The target was a bacterial antitoxin, and its binding site was a surface of helices and neighbouring loops. The binder was a 113-residue nanobody, numbered here sequentially along the chain rather than by an antibody scheme. All structures and binding effects were predicted by computation, and none was measured.

Target sequence: MRINWQNYISIDPEIHHGEPCISGTRIPVSMIVGSVADGMSFDEIIDSYPQLKKESVQAALAYAADVVRHDVFLPLAG

Starting nanobody: DVQLQASGGGSVQAGGSLRLSCVASQNIDSMNQLGWYRQVPGSQRERVALILRRSIKYAGSVEGRFTISRDNAKNSIYLQMNNLKPEDSAVYYCRASDYGFYWGQGTQVTVSS

The two are predicted to dock like this:
């Protein structure tokens, strides 16, 4: 079942220029999603960043899914 | 921004050894993920070896033959490759991560029979 990412993700203009991050950390959603894209498991990501829980990783993916679904004009970074 | 420079590739006969090096432009002590990936033309880049905070992981095809290591004093990541096989031929890329991702330009390894 998909987690409610709103409870885990926050935006602070002073943290990574407003990049969405796991609440209470400086860990960007993009880092978590990129780690999965590079073949890392949830457990390996949590091993990498001890502030994260399984729910943090799930929330990052849920957030990314909602962004992709609802914003056909979102420019790609890069 | 962290820049990574990979080196140590070359040509070697099957059964031989090579040691790859990757030098970072900044301190690697705080990096959360360090690793090596490889790519054969026409294929996706594949994971070879990772150093995480509590574990070191290897692809099954290289386990027992390759060893990843780090030297924080030299800001360097290494891949010792022993008992090389022709299927190990690829461009090898080092990777590091903190709050972003950083990739080296790659170094070619060619193993001939």
């Amino acid at each position: 079942m998909r987690i409610n990412w709103q409870n885990y993700i926050s935006i602070d203009p002073e943290i990574h220029h407003g990049e969405p991050c796991i609440s209470g950390t400086r860990i960007p959603v993009s880092m978590i999603v990129g780690s999965v894209a590079d073949g890392m498991s949830f457990d390996e990501i949590i091993d990498s960043y001890p502030q994260l829980k399984k729910e943090s990783v799930q929330a990052a993916l849920a957030y990314a899914a909602d962004v992709v679904r609802h914003d056909v004009f979102l420019p790609l970074a890069g | 921004d962290v820049q990574l420079q990979a080196s140590g590739g070359g040509s070697v006969q099957a059964g031989g050894s090579l040691r790859l090096s990757c030098v970072a432009s900044q301190n690697i002590d705080s990096m959360n993920q360090l690793g090596w990936y490889r790519q054969v033309p026409g294929s996706q880049r594949e994971r070879v070896a990772l150093i995480l905070r509590r574990s070191i992981k290897y692809a099954g095809s290289v386990e027992g033959r390759f060893t990843i290591s780090r030297d924080n004093a030299k800001n360097s990541i290494y891949l010792q490759m022993n008992n090389l096989k022709p299927e190990d031929s690829a461009v090898y890329y080092c990777r590091a991560s903190d709050y972003g991702f950083y990739w080296g330009q790659g170094t070619q390894v060619t193993v001939s029979s």

In the starting model, the nanobody's CDR1 lay against target S35, M40, S48 and Y49, while CDR2 covered M40, E44, D47 and P50. CDR3 reached target M31, G34, S35, D38 and Y49, along with a loop patch of H16, R26, I27 and P28. The framework also took part, with binder Y37 against target D38 and binder R47 salt-bridged to target E44. Each mutant was made from the best design so far, called the parent.

## Mutant 1: R53T, S55G and Y99F

Applied to the starting design, R53T, S55G and Y99F were together predicted to favor binding. In CDR2, R53 had rested on target P50 and hydrogen-bonded through its backbone to target D47. Threonine, short and carrying a hydroxyl, kept both partners and also packed against target S48 and hydrogen-bonded to its backbone. Glycine at 55 gave up the serine's hydrogen bond to D47. In CDR3, F99 stayed on target H16 and P28 but lost R26 and I27.

The closer fit at 53 may have outweighed these losses, although the substitutions were not separated. All three were carried forward.

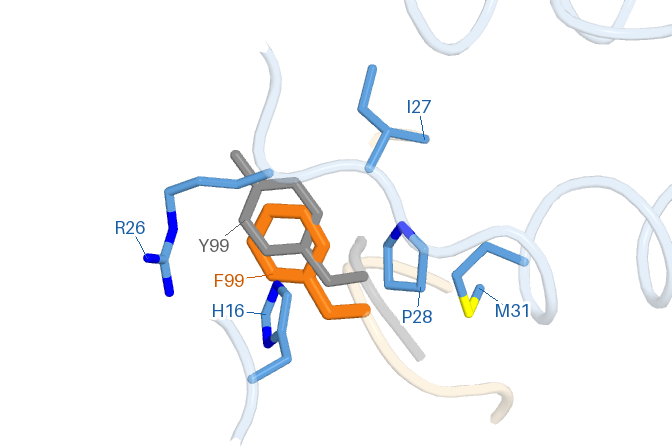
Y99F beside target H16, R26, I27, P28 and M31, with the old side chain in gray, the new one in orange and target residues in blue. Only one of the repeated predictions is pictured each time, with dashes for its possible hydrogen bonds; the discussion ignores those that don't recur across predictions.

## Mutant 2: G100R

G100R seemed to enhance the predicted affinity. The CDR3 glycine had only grazed target M31, whereas arginine reached target E19 and formed a salt bridge. The gain most likely came from pairing with this unused loop carboxylate at no cost to other contacts. This mutant became the parent.

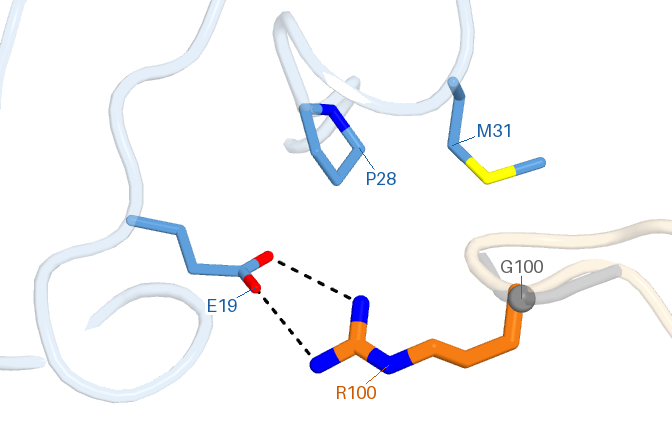
G100R with target E19, P28 and M31.

## Mutant 3: R54Y

For the R54Y mutant, modelled binding deteriorated sharply. In the parent, R54 of CDR2 lay against target D47 and P50, holding D47 by both a salt bridge and a hydrogen bond between backbones. Tyrosine kept the packing but neither polar interaction. Binder T53 also lost a backbone hydrogen bond to D47, and binder K57 its salt bridge to the same residue. A bulky neutral ring apparently unsettled the network around this aspartate, and the parent was kept.

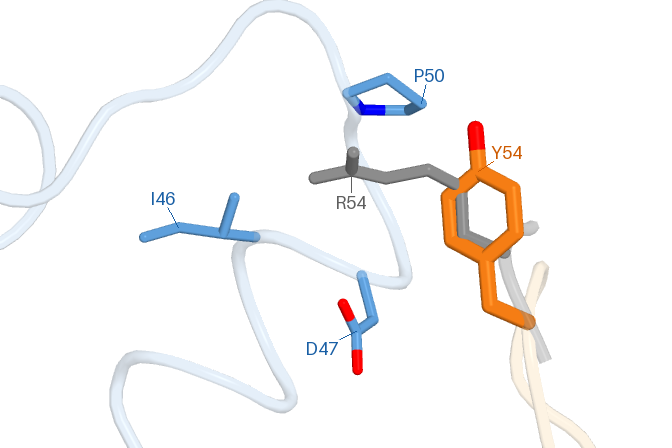
R54Y with target I46, D47 and P50.

## Mutant 4: S97G and R100K

The mutant carrying S97G and R100K showed poorer predicted binding. S97 in CDR3 had made only glancing contact with target M31 and Y49, and glycine still brushed M31. Lysine at 100 preserved the positive charge but lost the salt bridge to target E19, perhaps because it is shorter than arginine. That loss was a plausible cause, though glycine could also have loosened the loop. Neither substitution was retained.

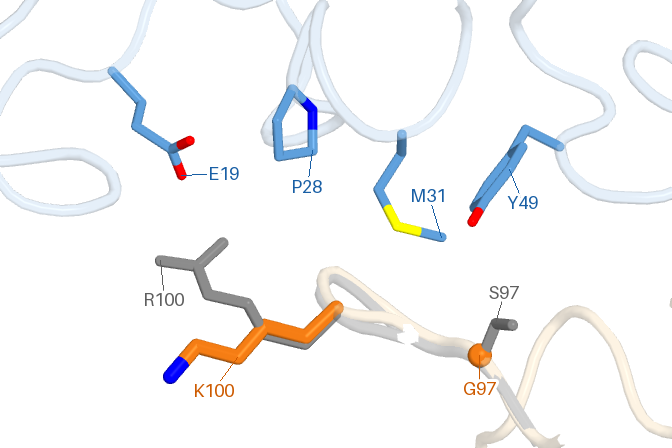
R100K and S97G with target E19, P28, M31 and Y49.

## Mutant 5: L52P and D98E

The model suggested that L52P with D98E left affinity far lower than before. L52 in CDR2 had packed against target M40, E44 and D47, while proline touched only D47 and S48. In CDR3, E98 kept the hydrogen bond to target Y49, which came from the binder's backbone. The visible damage was therefore at 52, where proline gave up hydrophobic contact with the methionine and may have strained the loop, but a cost from D98E could not be excluded. The parent stood.

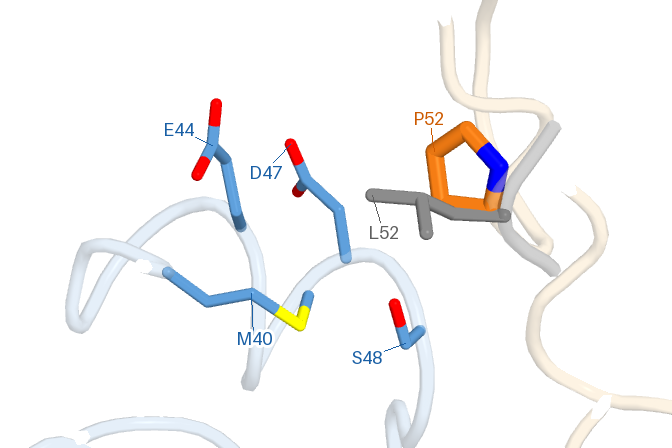
L52P with target M40, E44, D47 and S48.

## Mutant 6: L52G and F99Y

The form with L52G and F99Y was predicted to perform far worse than the parent. Without a side chain, position 52 lost target M40 and E44 and only skimmed D47 and S48. Y99 sat on target H16 and P28 just as phenylalanine had. Elsewhere, binder Q33 lost its hydrogen bond to target S35, while binder T53 and S97 gained hydrogen bonds. Those gains seemingly could not replace the leucine's packing, and the pair was dropped.

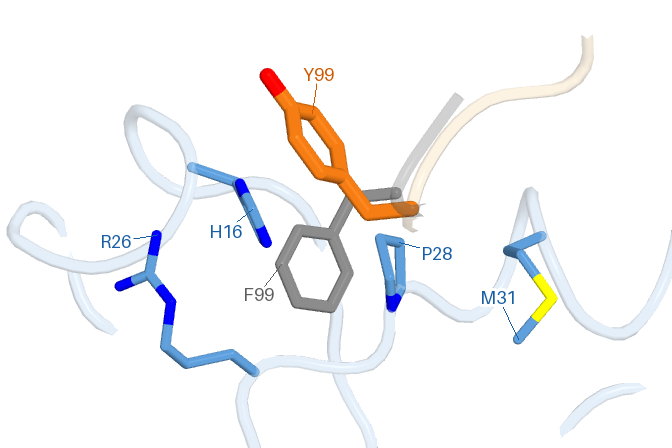
F99Y with target H16, R26, P28 and M31.

## Mutant 7: N32L and L50K

Applied to the parent, N32L and L50K strongly disfavored binding in the prediction. N32 in CDR1 had hydrogen-bonded to the backbone of target S48 and leaned on Y49, and L50 in CDR2 had packed against target M40. The mutant could not be placed reliably on the target, so its contacts were unknown. Either substitution could have been responsible, since a leucine side chain cannot hydrogen-bond and lysine would bring a charge against the methionine. Both were discarded.

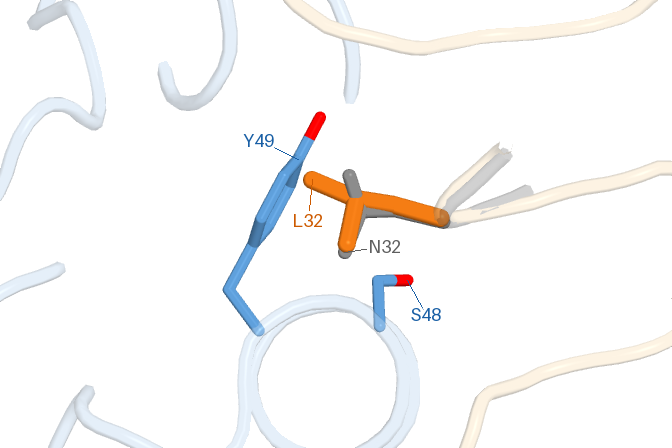
N32L laid onto the parent's pose, with target S48 and Y49.

## Mutant 8: F101Q

F101Q seemed to diminish the computed affinity. Both side chains at this CDR3 position packed against target M31 and G34, and binder F99 even gained contact with target I27, so the contacts alone did not explain the decline. A polar amide may simply have covered this nonpolar helix face less well than an aromatic ring. F101 stayed.

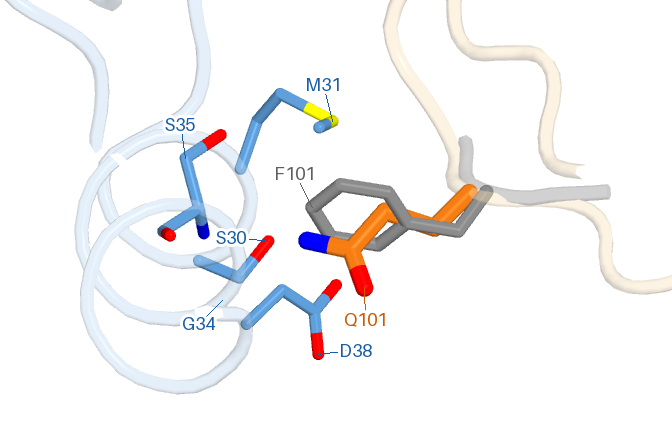
F101Q with target S30, M31, G34, S35 and D38.

## Mutant 9: R54K

For the R54K mutant, binding was expected to deteriorate. Lysine kept the backbone hydrogen bond with target D47 and the packing against D47 and P50, but the salt bridge disappeared. Positive charge alone appeared insufficient, perhaps because arginine's flat guanidinium group met the carboxylate more readily. The penalty was smaller than with tyrosine, consistent with the surrounding contacts surviving. The parent was unchanged.

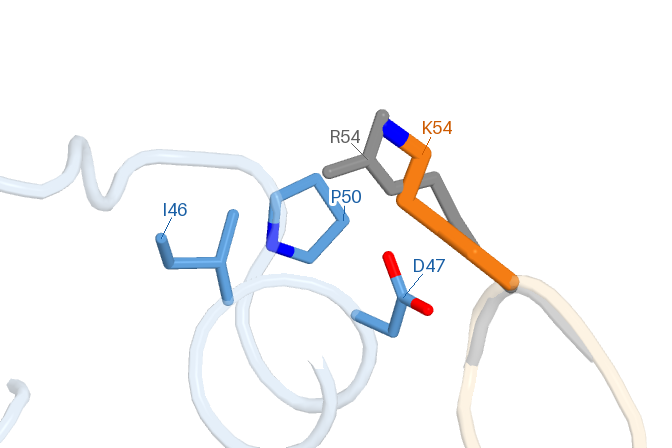
R54K with target I46, D47 and P50.

## Mutant 10: G55S and S97A

The mutant combining G55S and S97A showed better predicted binding. Restoring serine at 55 brought back its hydrogen bond to target D47, while alanine at 97 touched target M31 and Y49 as lightly as serine had. In the framework, binder Y37 and R47 gained hydrogen bonds to the backbones of target D38 and G39, respectively, although binder T53 and R54 lost their backbone-to-backbone bonds with D47.

The restored hydroxyl offered the simplest explanation, but alanine may have contributed too. Both substitutions went into the new parent.

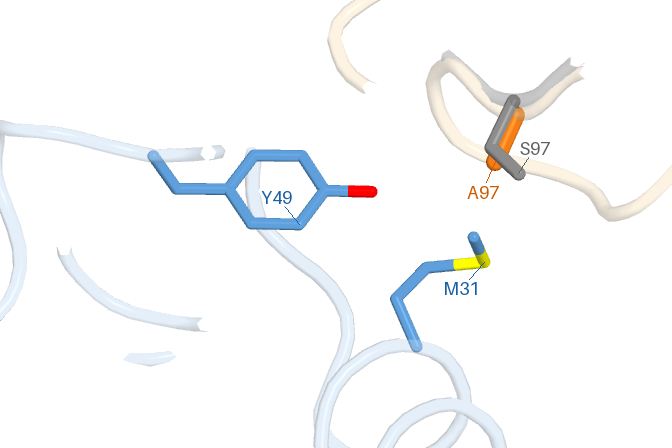
S97A with target M31 and Y49.

## Mutant 11: L52W and F99Y

According to the model, L52W with F99Y left affinity much lower than before. Tryptophan packed against target E44, D47 and S48 and hydrogen-bonded to D47, but it lost the leucine's contact with M40. Binder Q33 also came away from target S48, and binder R47 lost its bond to target G39. Y99 matched this parent's F99 in touching target H16, R26, I27 and P28. The indole was probably too large for the leucine's place and disturbed its neighbours. The parent was retained.

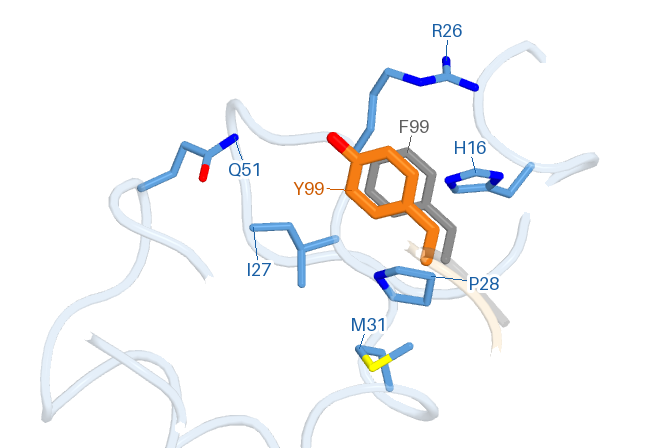
F99Y with target H16, R26, I27, P28, M31 and Q51.

## Mutant 12: F99Y

The F99Y form was predicted to perform about on a par with the parent. Both rings lay on target H16, R26, I27 and P28, and the hydroxyl added no contact. This suggested that position 52 had caused the large losses in mutants 6 and 11, and that Y99F had mattered little in mutant 1. The parent kept F99.

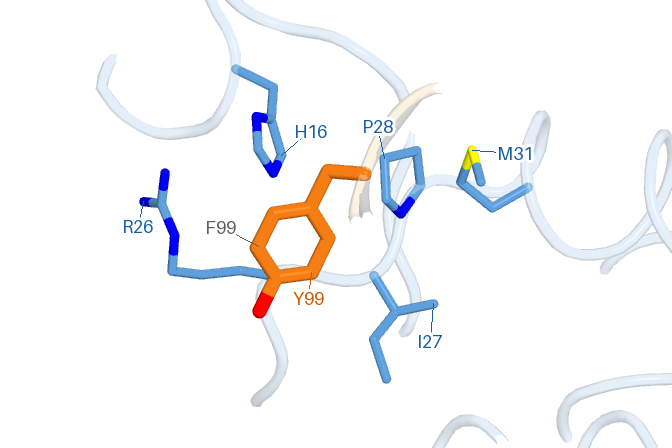
F99Y with target H16, R26, I27, P28 and M31.

## Mutant 13: R95E, D98L and F99Y

Introduced together, R95E, D98L and F99Y were computed to disfavor binding heavily. In the parent's CDR3, R95 packed against target D38 and formed a salt bridge with it, while the backbone of D98 bonded to target Y49. No trustworthy arrangement of the mutant complex emerged. Glutamate at 95 would have set one negative charge against another, making it a likely culprit. F99Y alone had been tolerated, but the share of D98L was unresolved. None was carried forward.

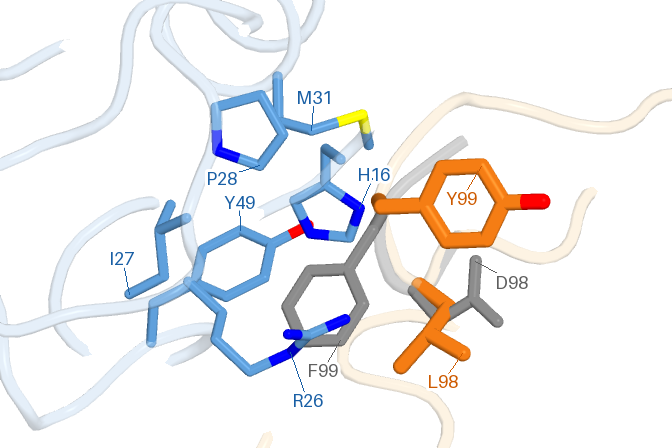
F99Y and D98L laid onto the parent's pose, with target H16, R26, I27, P28, M31 and Y49.

## Mutant 14: R95Q and D98F

R95Q with D98F seemed to diminish modelled affinity greatly. Glutamine made no lasting contact with the target, and binder Y37 lost its hydrogen bond to target D38, as did binder Q33 to target S48. F98 preserved the backbone bond to target Y49. Removing the salt bridge to D38 may thus have been costly even without charge reversal, although both mutants at 95 also replaced D98. The parent remained.

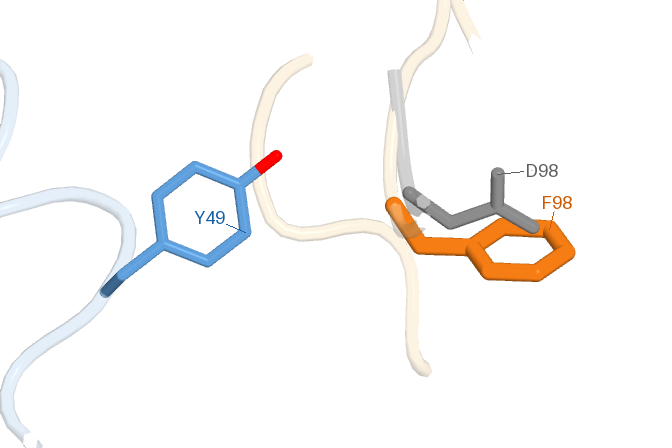
D98F with target Y49.

## Mutant 15: L50T, A97P and F101Y

The mutant with L50T, A97P and F101Y showed far poorer predicted binding. In the parent, L50 rested on target M40, A97 brushed M31 and Y49, and F101 covered M31, G34 and S35. The mutant's position on the target was too uncertain to read contacts from. Threonine may have fallen short of the methionine, proline may have bent CDR3, or the tyrosine hydroxyl may have crowded the helix. All three were set aside.

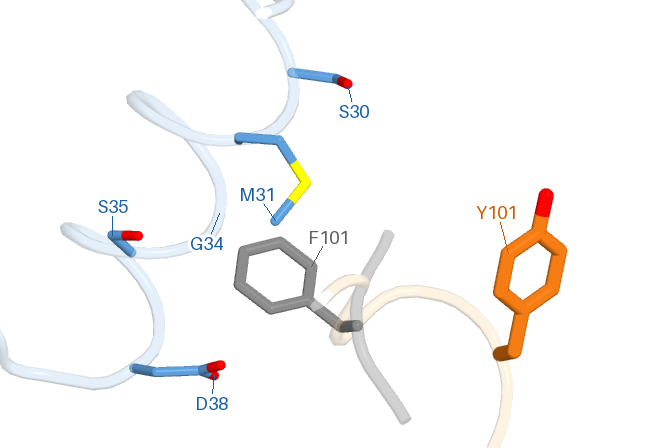
F101Y laid onto the parent's pose, with target S30, M31, G34, S35 and D38.

## Mutant 16: L52A, S55E and F101I

The model suggested that L52A, S55E and F101I left affinity far below the parent's. Alanine at 52 touched only target S48, abandoning M40, E44 and D47. Glutamate at 55 replaced a hydrogen bond to D47 with a nearby like charge, and isoleucine at 101 kept target G34 but lost M31 and S35. Lost packing and repulsion could each have contributed, and the parent was kept.

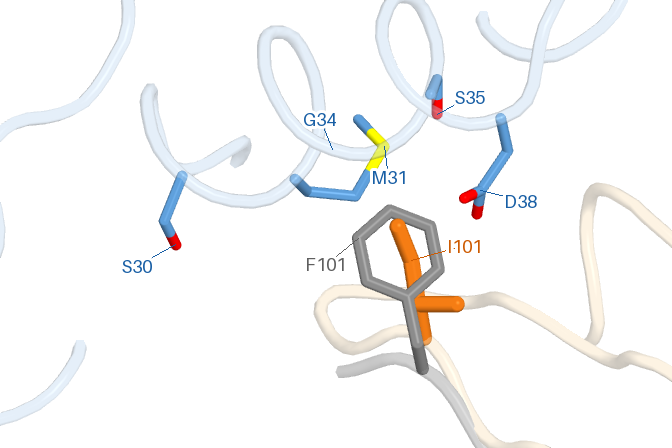
F101I with target S30, M31, G34, S35 and D38.

## The final design

The best design was mutant 10, which differed from the start by R53T, S97A, Y99F and G100R. It was predicted to bind far better than the starting nanobody, and its interface was modelled with confidence.

Final nanobody: DVQLQASGGGSVQAGGSLRLSCVASQNIDSMNQLGWYRQVPGSQRERVALILTRSIKYAGSVEGRFTISRDNAKNSIYLQMNNLKPEDSAVYYCRAADFRFYWGQGTQVTVSS

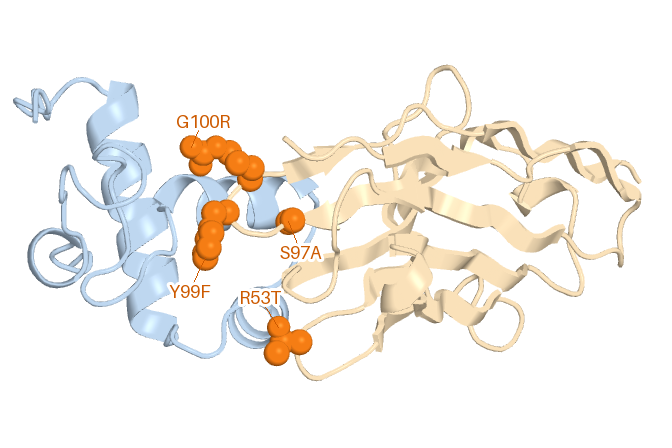
The whole final complex, with the target in pale blue, the binder in pale orange and the side chains that differ from the start as orange spheres.

The predictions favored a binder that met the target's acidic residues with arginines and small hydrogen-bonding groups. Binder R100 paired with target E19, R95 with D38, and the unvaried R47 with E44. Binder T53, R54 and S55 gathered around target D47, and arginine was preferred at 54, although its salt bridge was absent from the final model. Binder N32, Q33 and Y37 and the backbone of D98 supplied further hydrogen bonds.

For packing, the predictions favored leucines at binder 50 and 52 over target M40, either phenylalanine or tyrosine at 99 on the loop patch, and phenylalanine at 101 against target M31 and G34. They argued against lysine or tyrosine at 54 and glutamine at 101. On the less direct evidence of combined substitutions, they also favored avoiding smaller or much bulkier residues at 52, polar residues at 50, lysine at 100, loss of arginine at 95, and acidic side chains facing target D38 or D47.